Nanobody substitutions against a DUF2141 domain-containing protein

A loop methionine, with a phenylalanine beside it, marked the binding site on the target, a DUF2141 domain-containing protein from Alteromonadales. The site also took in strands bearing an arginine and further aromatic side chains.

Target sequence: MKRMTLLTTLSLAFASNIALANSVTFTIEQVKNDKGTILAQLFKGATNYKAGKAVSAQQVKAKQGSISITFNNLEPGEYAIRYFHDENNNGKLETNMFGMPTEGYGYSNNAKGNFGPADYNDMKFTVSTTPITTQSTVSY

Starting nanobody (VHH): EVQLVESGGGLVQAGGSLRLSCAASGSIPSDNLMGWYRQAPGKQRVVVASIDTEGRTAYSNSVKGRFTISRDNAKNTVYLQMNSLKPEDTAVYYCWLKDNWAEFYWGQGTQVTVSS

Modelled complex:
Amino acid sequence: MKRMTLLTTLSLAFASNIALANSVTFTIEQVKNDKGTILAQLFKGATNYKAGKAVSAQQVKAKQGSISITFNNLEPGEYAIRYFHDENNNGKLETNMFGMPTEGYGYSNNAKGNFGPADYNDMKFTVSTTPITTQSTVSY
Amino acid sequence: EVQLVESGGGLVQAGGSLRLSCAASGSIPSDNLMGWYRQAPGKQRVVVASIDTEGRTAYSNSVKGRFTISRDNAKNTVYLQMNSLKPEDTAVYYCWLKDNWAEFYWGQGTQVTVSS
């Protein structure tokens, strides 16, 4: 009876530490057309967001309707996403002469700015031990 | 990150002039848009003028012919020459810069007061 208890304890000690490479799938809805690309940046934490220091960025071909972007290999923590629909592939969000966007853009959690960046606290979402899906509806 | 510092505000009699300056520093993209918005007491922030790095300008109808925006690209500085000032020009004037994203960077603002 004592010998079987020792074997069970040894077997459990080996099974630790599968590194979780977590992901977020970010779905952008109501994309107007399939011209150009969607540029998206992922930020970890408010400090990096304010500094413009993305931990990941993606450029994907635009599709009218719904498009999904997956960010992989994420450490647990708080994140935020900003994106725009770069219809002419010039790498910048088109605006009128007063700086108002003329192309689609958005933020995680459908956050909105008022003549400035959206507030990180309205954008943020948590990556933990399971993959997550979140969405945004693009503003044109 | 971009920082904007305005100067040149103050008190002036109607019909007078002021020149505002705004210096940008930090990670400024070479192709940017700069300008001025203003906020009168109890009102929303509204557009005044803008200028791009190629020197193309735009003005709100309320300031056309009276205000002139200019810039010095080497200094990342924008100027607003404000002539023929009226009491309705009284506001906090905010400098702004726009990079390749949707966000505006804002200065702290400078008070302009036009007395009759």

Every structure and binding effect described here was computed, not measured. Numbering is sequential along each chain and follows no antibody scheme. A script chose the substitutions and applied them to the template, the best nanobody so far.

1. S50->T, in CDR2, weakened predicted binding. The serine had hydrogen-bonded to the backbone of target M97. Threonine keeps the hydroxyl and adds a methyl group, but the variant could not be placed reliably on the target, so the cause stayed unclear.

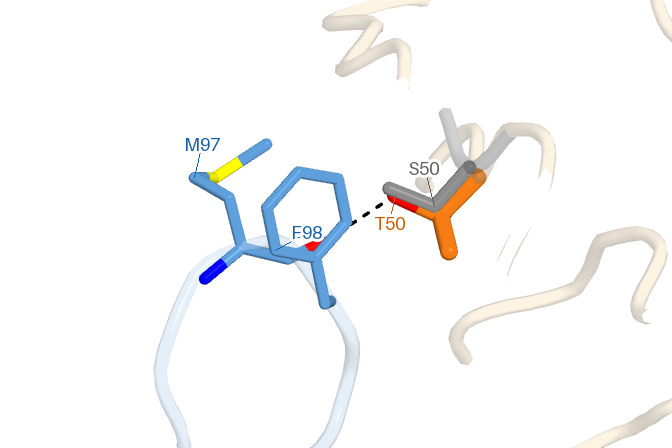
S50->T near target M97 and F98, with the old side chain gray, the new one orange and target residues blue. Only one of the repeated predictions is pictured each time, with dashes for its possible hydrogen bonds; the discussion ignores those that don't recur across predictions.

2. With F104->W in CDR3, predicted binding was much weaker. The phenylalanine had rested against target G99, M100 and F115. The larger indole may have fitted poorly in this template, though there was no dependable model to check.

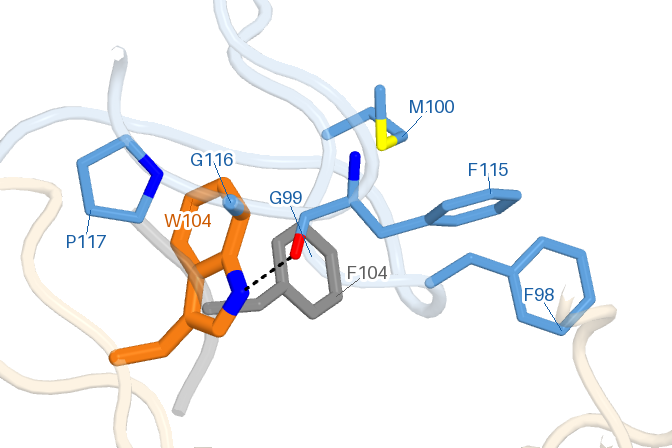
F104->W with target G99, M100 and F115.

3. D31->Y in CDR1, R56->K in CDR2 and E103->N in CDR3 together made predicted binding far weaker. D31 had formed a salt bridge with target K92, and E103 another with target R82, plus a hydrogen bond to target Y107. R56 had only grazed target M97. Removing both acids was a plausible cost, but the new arrangement was uncertain.

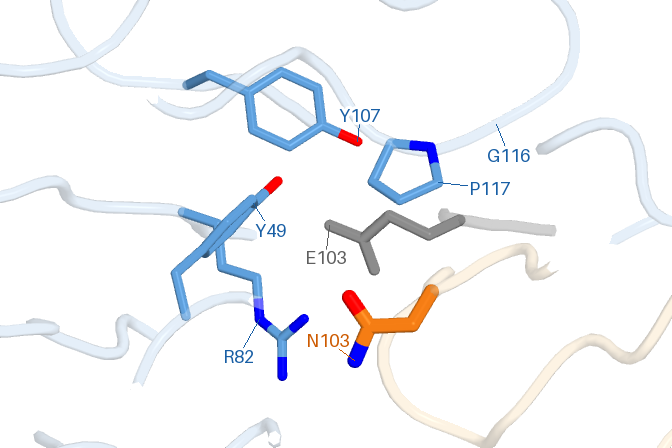
E103->N with target R82, Y107 and P117.

4. S50->I gave much weaker predicted binding. Isoleucine has no hydroxyl to continue the hydrogen bond to the backbone of target M97, and it is bulkier than serine. Either difference could have mattered, as no trustworthy complex emerged.

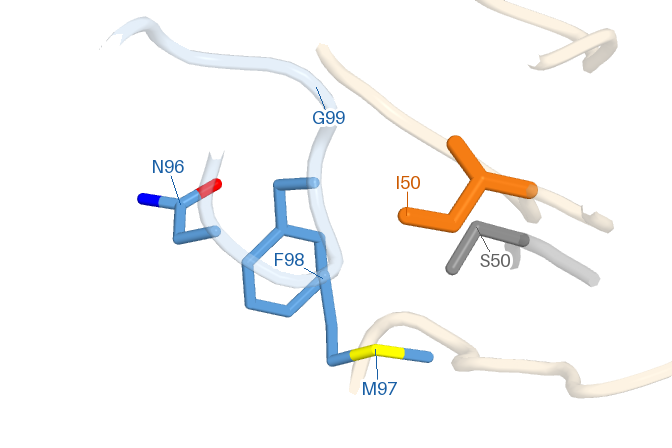
S50->I beside target N96, M97 and F98.

5. D52->T in CDR2, with N100->D and F104->W in CDR3, strengthened predicted binding, and this variant became the template. T52 settled against target M97, which the aspartate had hardly reached, and binder S50 now leaned on it too. D100 kept the contact with target K92 and the main-chain hydrogen bond to target L93, adding a charge that may have suited the lysine. W104 lay against target G99, F115 and G116, giving up M100. Since this tryptophan had fared badly alone, its effect apparently depended on the accompanying substitutions.

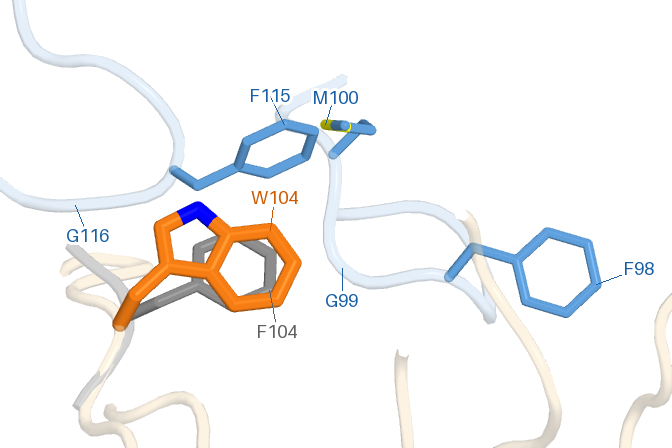
F104->W with target G99, F115 and G116.

6. Predicted binding was weaker after S50->A. Alanine still lay against target M97 but could not hydrogen-bond to its backbone. This suggested that the hydroxyl supplied something that nonpolar contact alone did not.

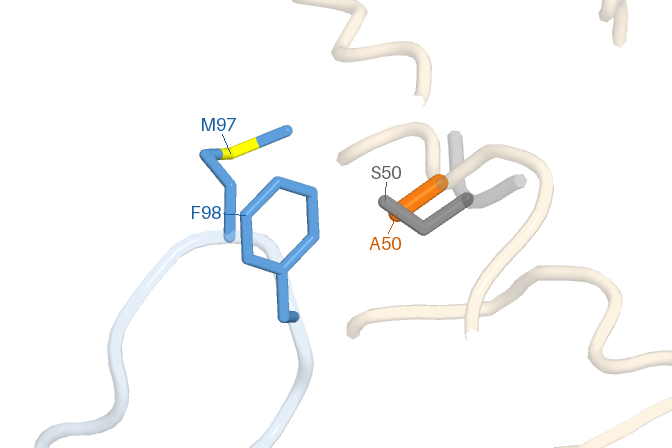
S50->A beside target M97 and F98.

7. W101->Q, in CDR3, left predicted binding far weaker. The tryptophan had spread across the target's strands, meeting L39, A40, Q41, R82, Y83 and F84. A flexible, polar glutamine probably could not replace that broad ring surface, although the variant's placement was unreliable.

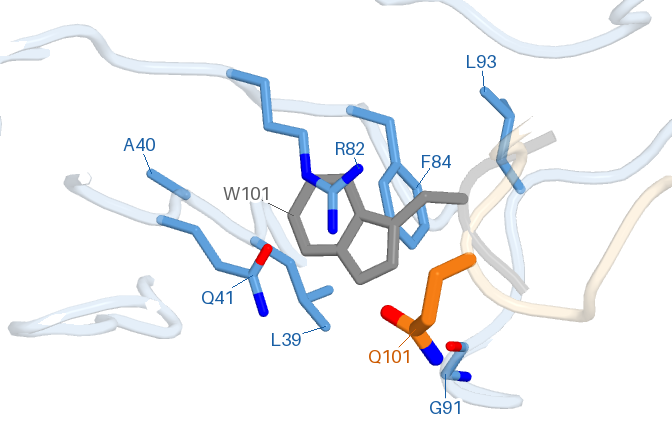
W101->Q, laid onto the template's pose, with target L39, Q41, R82 and F84.

8. The variant combining R56->I, K98->A (in CDR3) and W104->I showed weaker predicted binding. I56 gained closer contact with target M97. However, A98 lost the lysine's hydrogen bond to the backbone of target G99, and I104 only skimmed the surface the indole had covered. Framework Y37 of the binder also lost its contact with target F115. These losses seemed collectively to outweigh the gain.

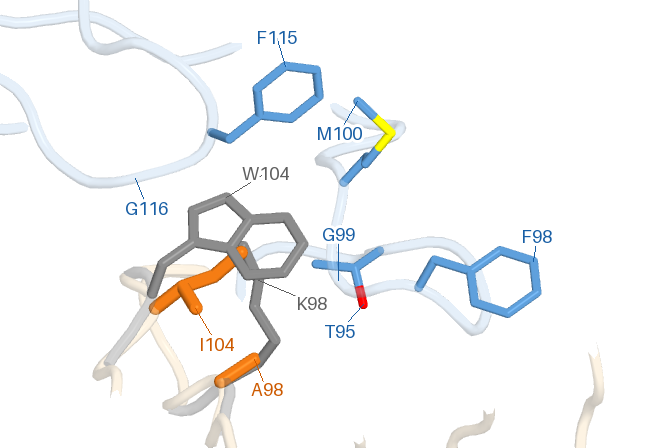
W104->I and K98->A with target G99, F115 and G116.

9. Pairing W101->F with E103->G weakened predicted binding greatly. Phenylalanine offers a smaller ring to the target's strands, while glycine removes the side chain that had paired with target R82 and touched P117. Glycine may also have loosened CDR3. The complex was too uncertain to interpret, and neither substitution was isolated.

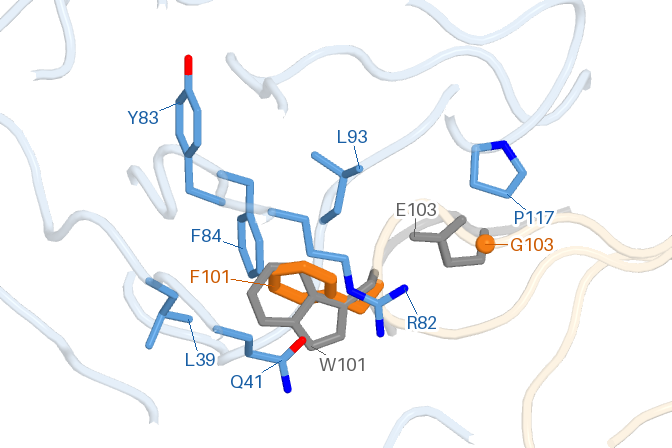
W101->F and E103->G with target Q41, R82, F84 and P117.

10. S50->T and E103->V produced stronger predicted binding, and both were carried forward. T50 kept the hydrogen bond to target M97 and extended its contact to target F98. V103 gave up the salt bridge to target R82 but stayed against P117, a reasonable partner for a small nonpolar group. Elsewhere, the hydrogen bond to the backbone of target G99 passed from binder K98 to W104, and K98 reached target T95. Target F115 lost its contact with binder Y37 and its hydrogen bond with binder W106. S50->T alone had been unfavorable in the starting nanobody, so context again appeared to matter.

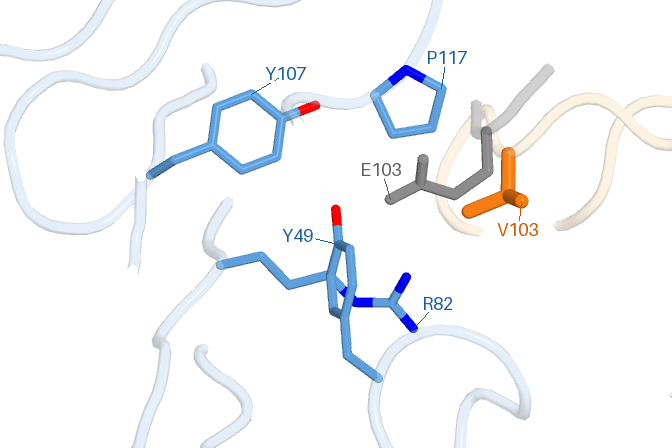
E103->V with target R82, Y107 and P117.

11. T50->V, W101->V and W104->F made predicted binding much weaker. They removed the hydroxyl that bonded to target M97, the ring covering the target's strands, and the indole NH available to target G99. Any of these could have contributed, and no reliable structure distinguished them.

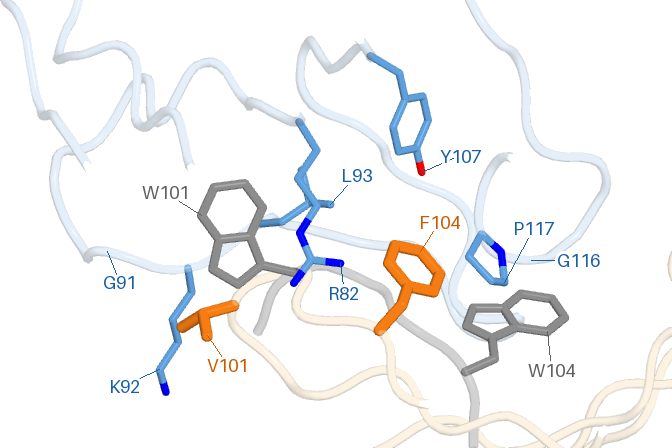
W101->V and W104->F with target R82, L93 and P117.

12. After Y59->F in CDR2, with A102->Q and V103->T in CDR3, predicted binding was far weaker. F59 brushed target F98, where the tyrosine had made no lasting contact. Q102 retained target L93, added P101 and hydrogen-bonded to the backbone of G99, while T103 traded target P117 for a hydrogen bond to R82. Meanwhile binder L33 lost target M97, binder W96 lost target F98, and W104 lost its bond to G99. The new polar contacts apparently came at the expense of the existing fit.

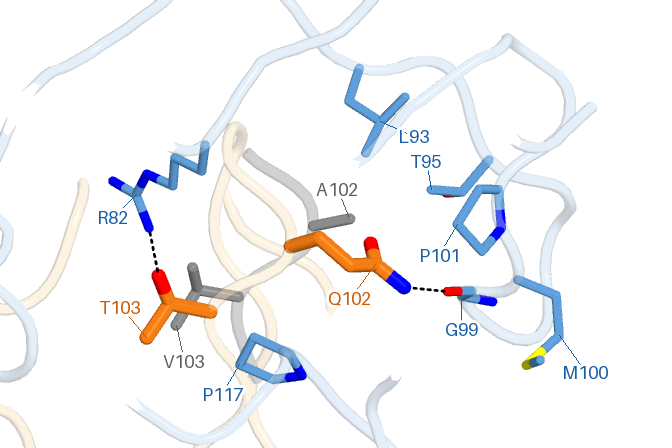
A102->Q and V103->T with target R82, L93, G99 and P101.

13. V103->N on its own weakened predicted binding. Valine had sat against target P117, whereas asparagine made only glancing contact with that proline and target R82. The amide seemed to surrender a nonpolar contact without finding a firm polar partner.

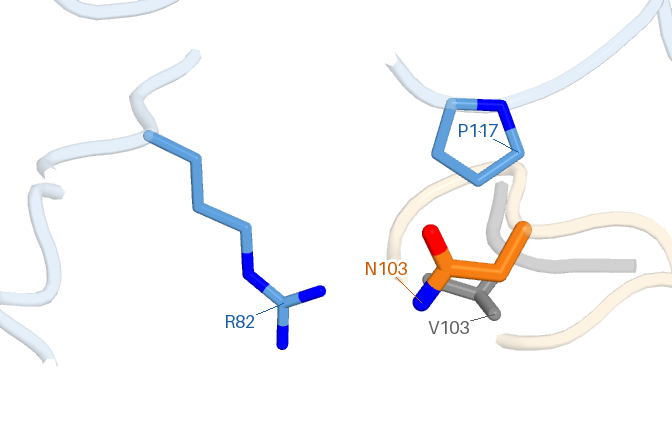
V103->N with target R82 and P117.

14. Much weaker predicted binding followed D100->Q, V103->T and W104->R. These removed a negative charge beside target K92, added polarity at the contact with target P117, and replaced the indole lying on target G99, M100 and F115 with a cation. A poorer chemical match was plausible, but the variant's position could not be established.

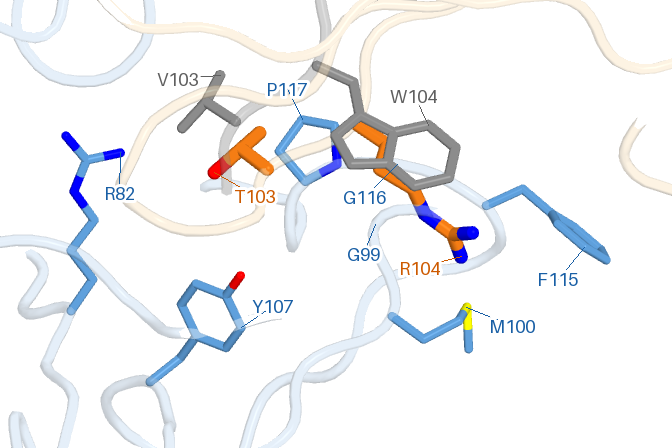
W104->R and V103->T with target R82, G99, F115 and P117.

15. L33->F in CDR1, together with R56->S and A102->V, sharply weakened predicted binding. L33 had rested on target M97, R56 had scarcely met it, and A102 had touched target L93. Larger side chains at binder positions 33 and 102 may have crowded the target loop, though no credible complex was available to show this.

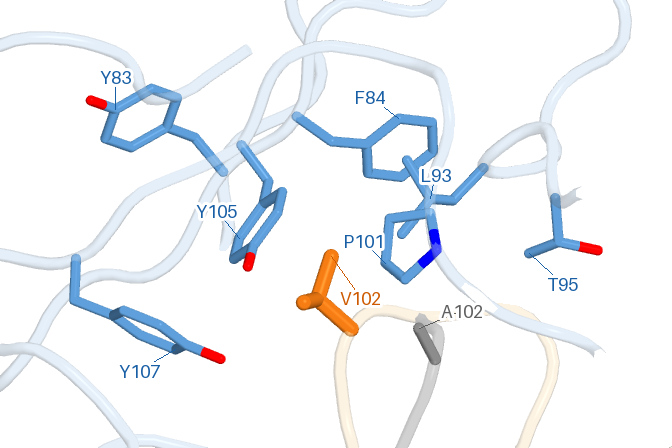
A102->V with target L93, T95 and P101.

16. With K98->S, predicted binding grew stronger, and the variant became the template. The lysine had lain against target T95 and G99, whereas serine only brushed G99. Binder A58 also lost target F98, and W101 lost target A40. The contacts did not explain the gain, though shedding a long, charged side chain may have eased crowding or the cost of displacing water.

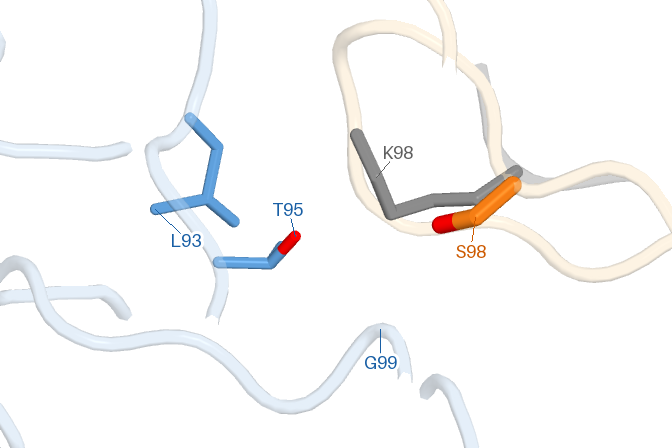
K98->S with target L93, T95 and G99.

17. S98->G resulted in weaker predicted binding. The serine's light touch on target G99 disappeared, leaving no persistent contact at this position. So small a contact was a thin explanation, and glycine's extra backbone freedom may also have unsettled CDR3.

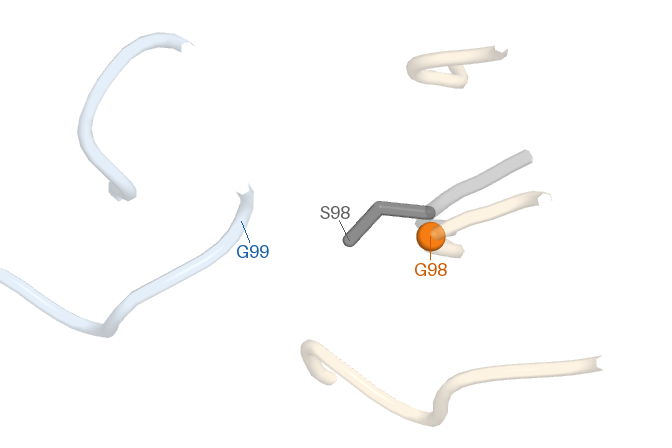
S98->G beside target G99.

The best design overall was variant 16, with far stronger predicted binding than the start and a confidently modelled interface. It carried S50->T, D52->T, K98->S, N100->D, E103->V and F104->W.

Final sequence: EVQLVESGGGLVQAGGSLRLSCAASGSIPSDNLMGWYRQAPGKQRVVVATITTEGRTAYSNSVKGRFTISRDNAKNTVYLQMNSLKPEDTAVYYCWLSDDWAVWYWGQGTQVTVSS

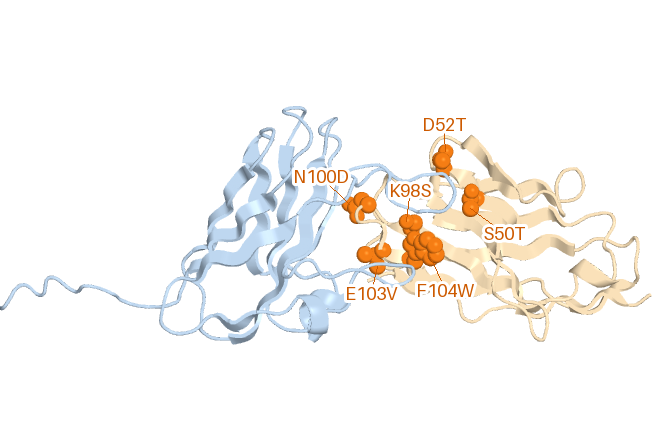
The whole final complex, with the target pale blue, the binder pale orange and side chains that differ from the start as orange spheres.

The predictions favored a binder that covered the target's strands with a large aromatic ring and met its methionine loop with nonpolar surface and backbone hydrogen bonds. Binder W101 supplied that ring, against target Q41, R82, Y83 and F84. Binder L33, T52 and A58 surrounded target M97, while a hydroxyl at position 50 bonded to its backbone. Binder V47 and W96 met target F98. The acidic D31 and D100 sat against target K92, with D31 forming a salt bridge.

Within CDR3, the predictions favored compact side chains: serine at 98, alanine at 102 against target L93, and valine at 103 against target P117. W104 covered target G99 and M100 and bonded to the G99 backbone, although, like T50, it was favored only in combination with other substitutions. The predictions argued against replacing W101, removing the hydroxyl at 50, or placing glycine at 98 or asparagine at 103. Added polar contacts were no guarantee of improvement when the existing fit around target M97 and F98 was lost.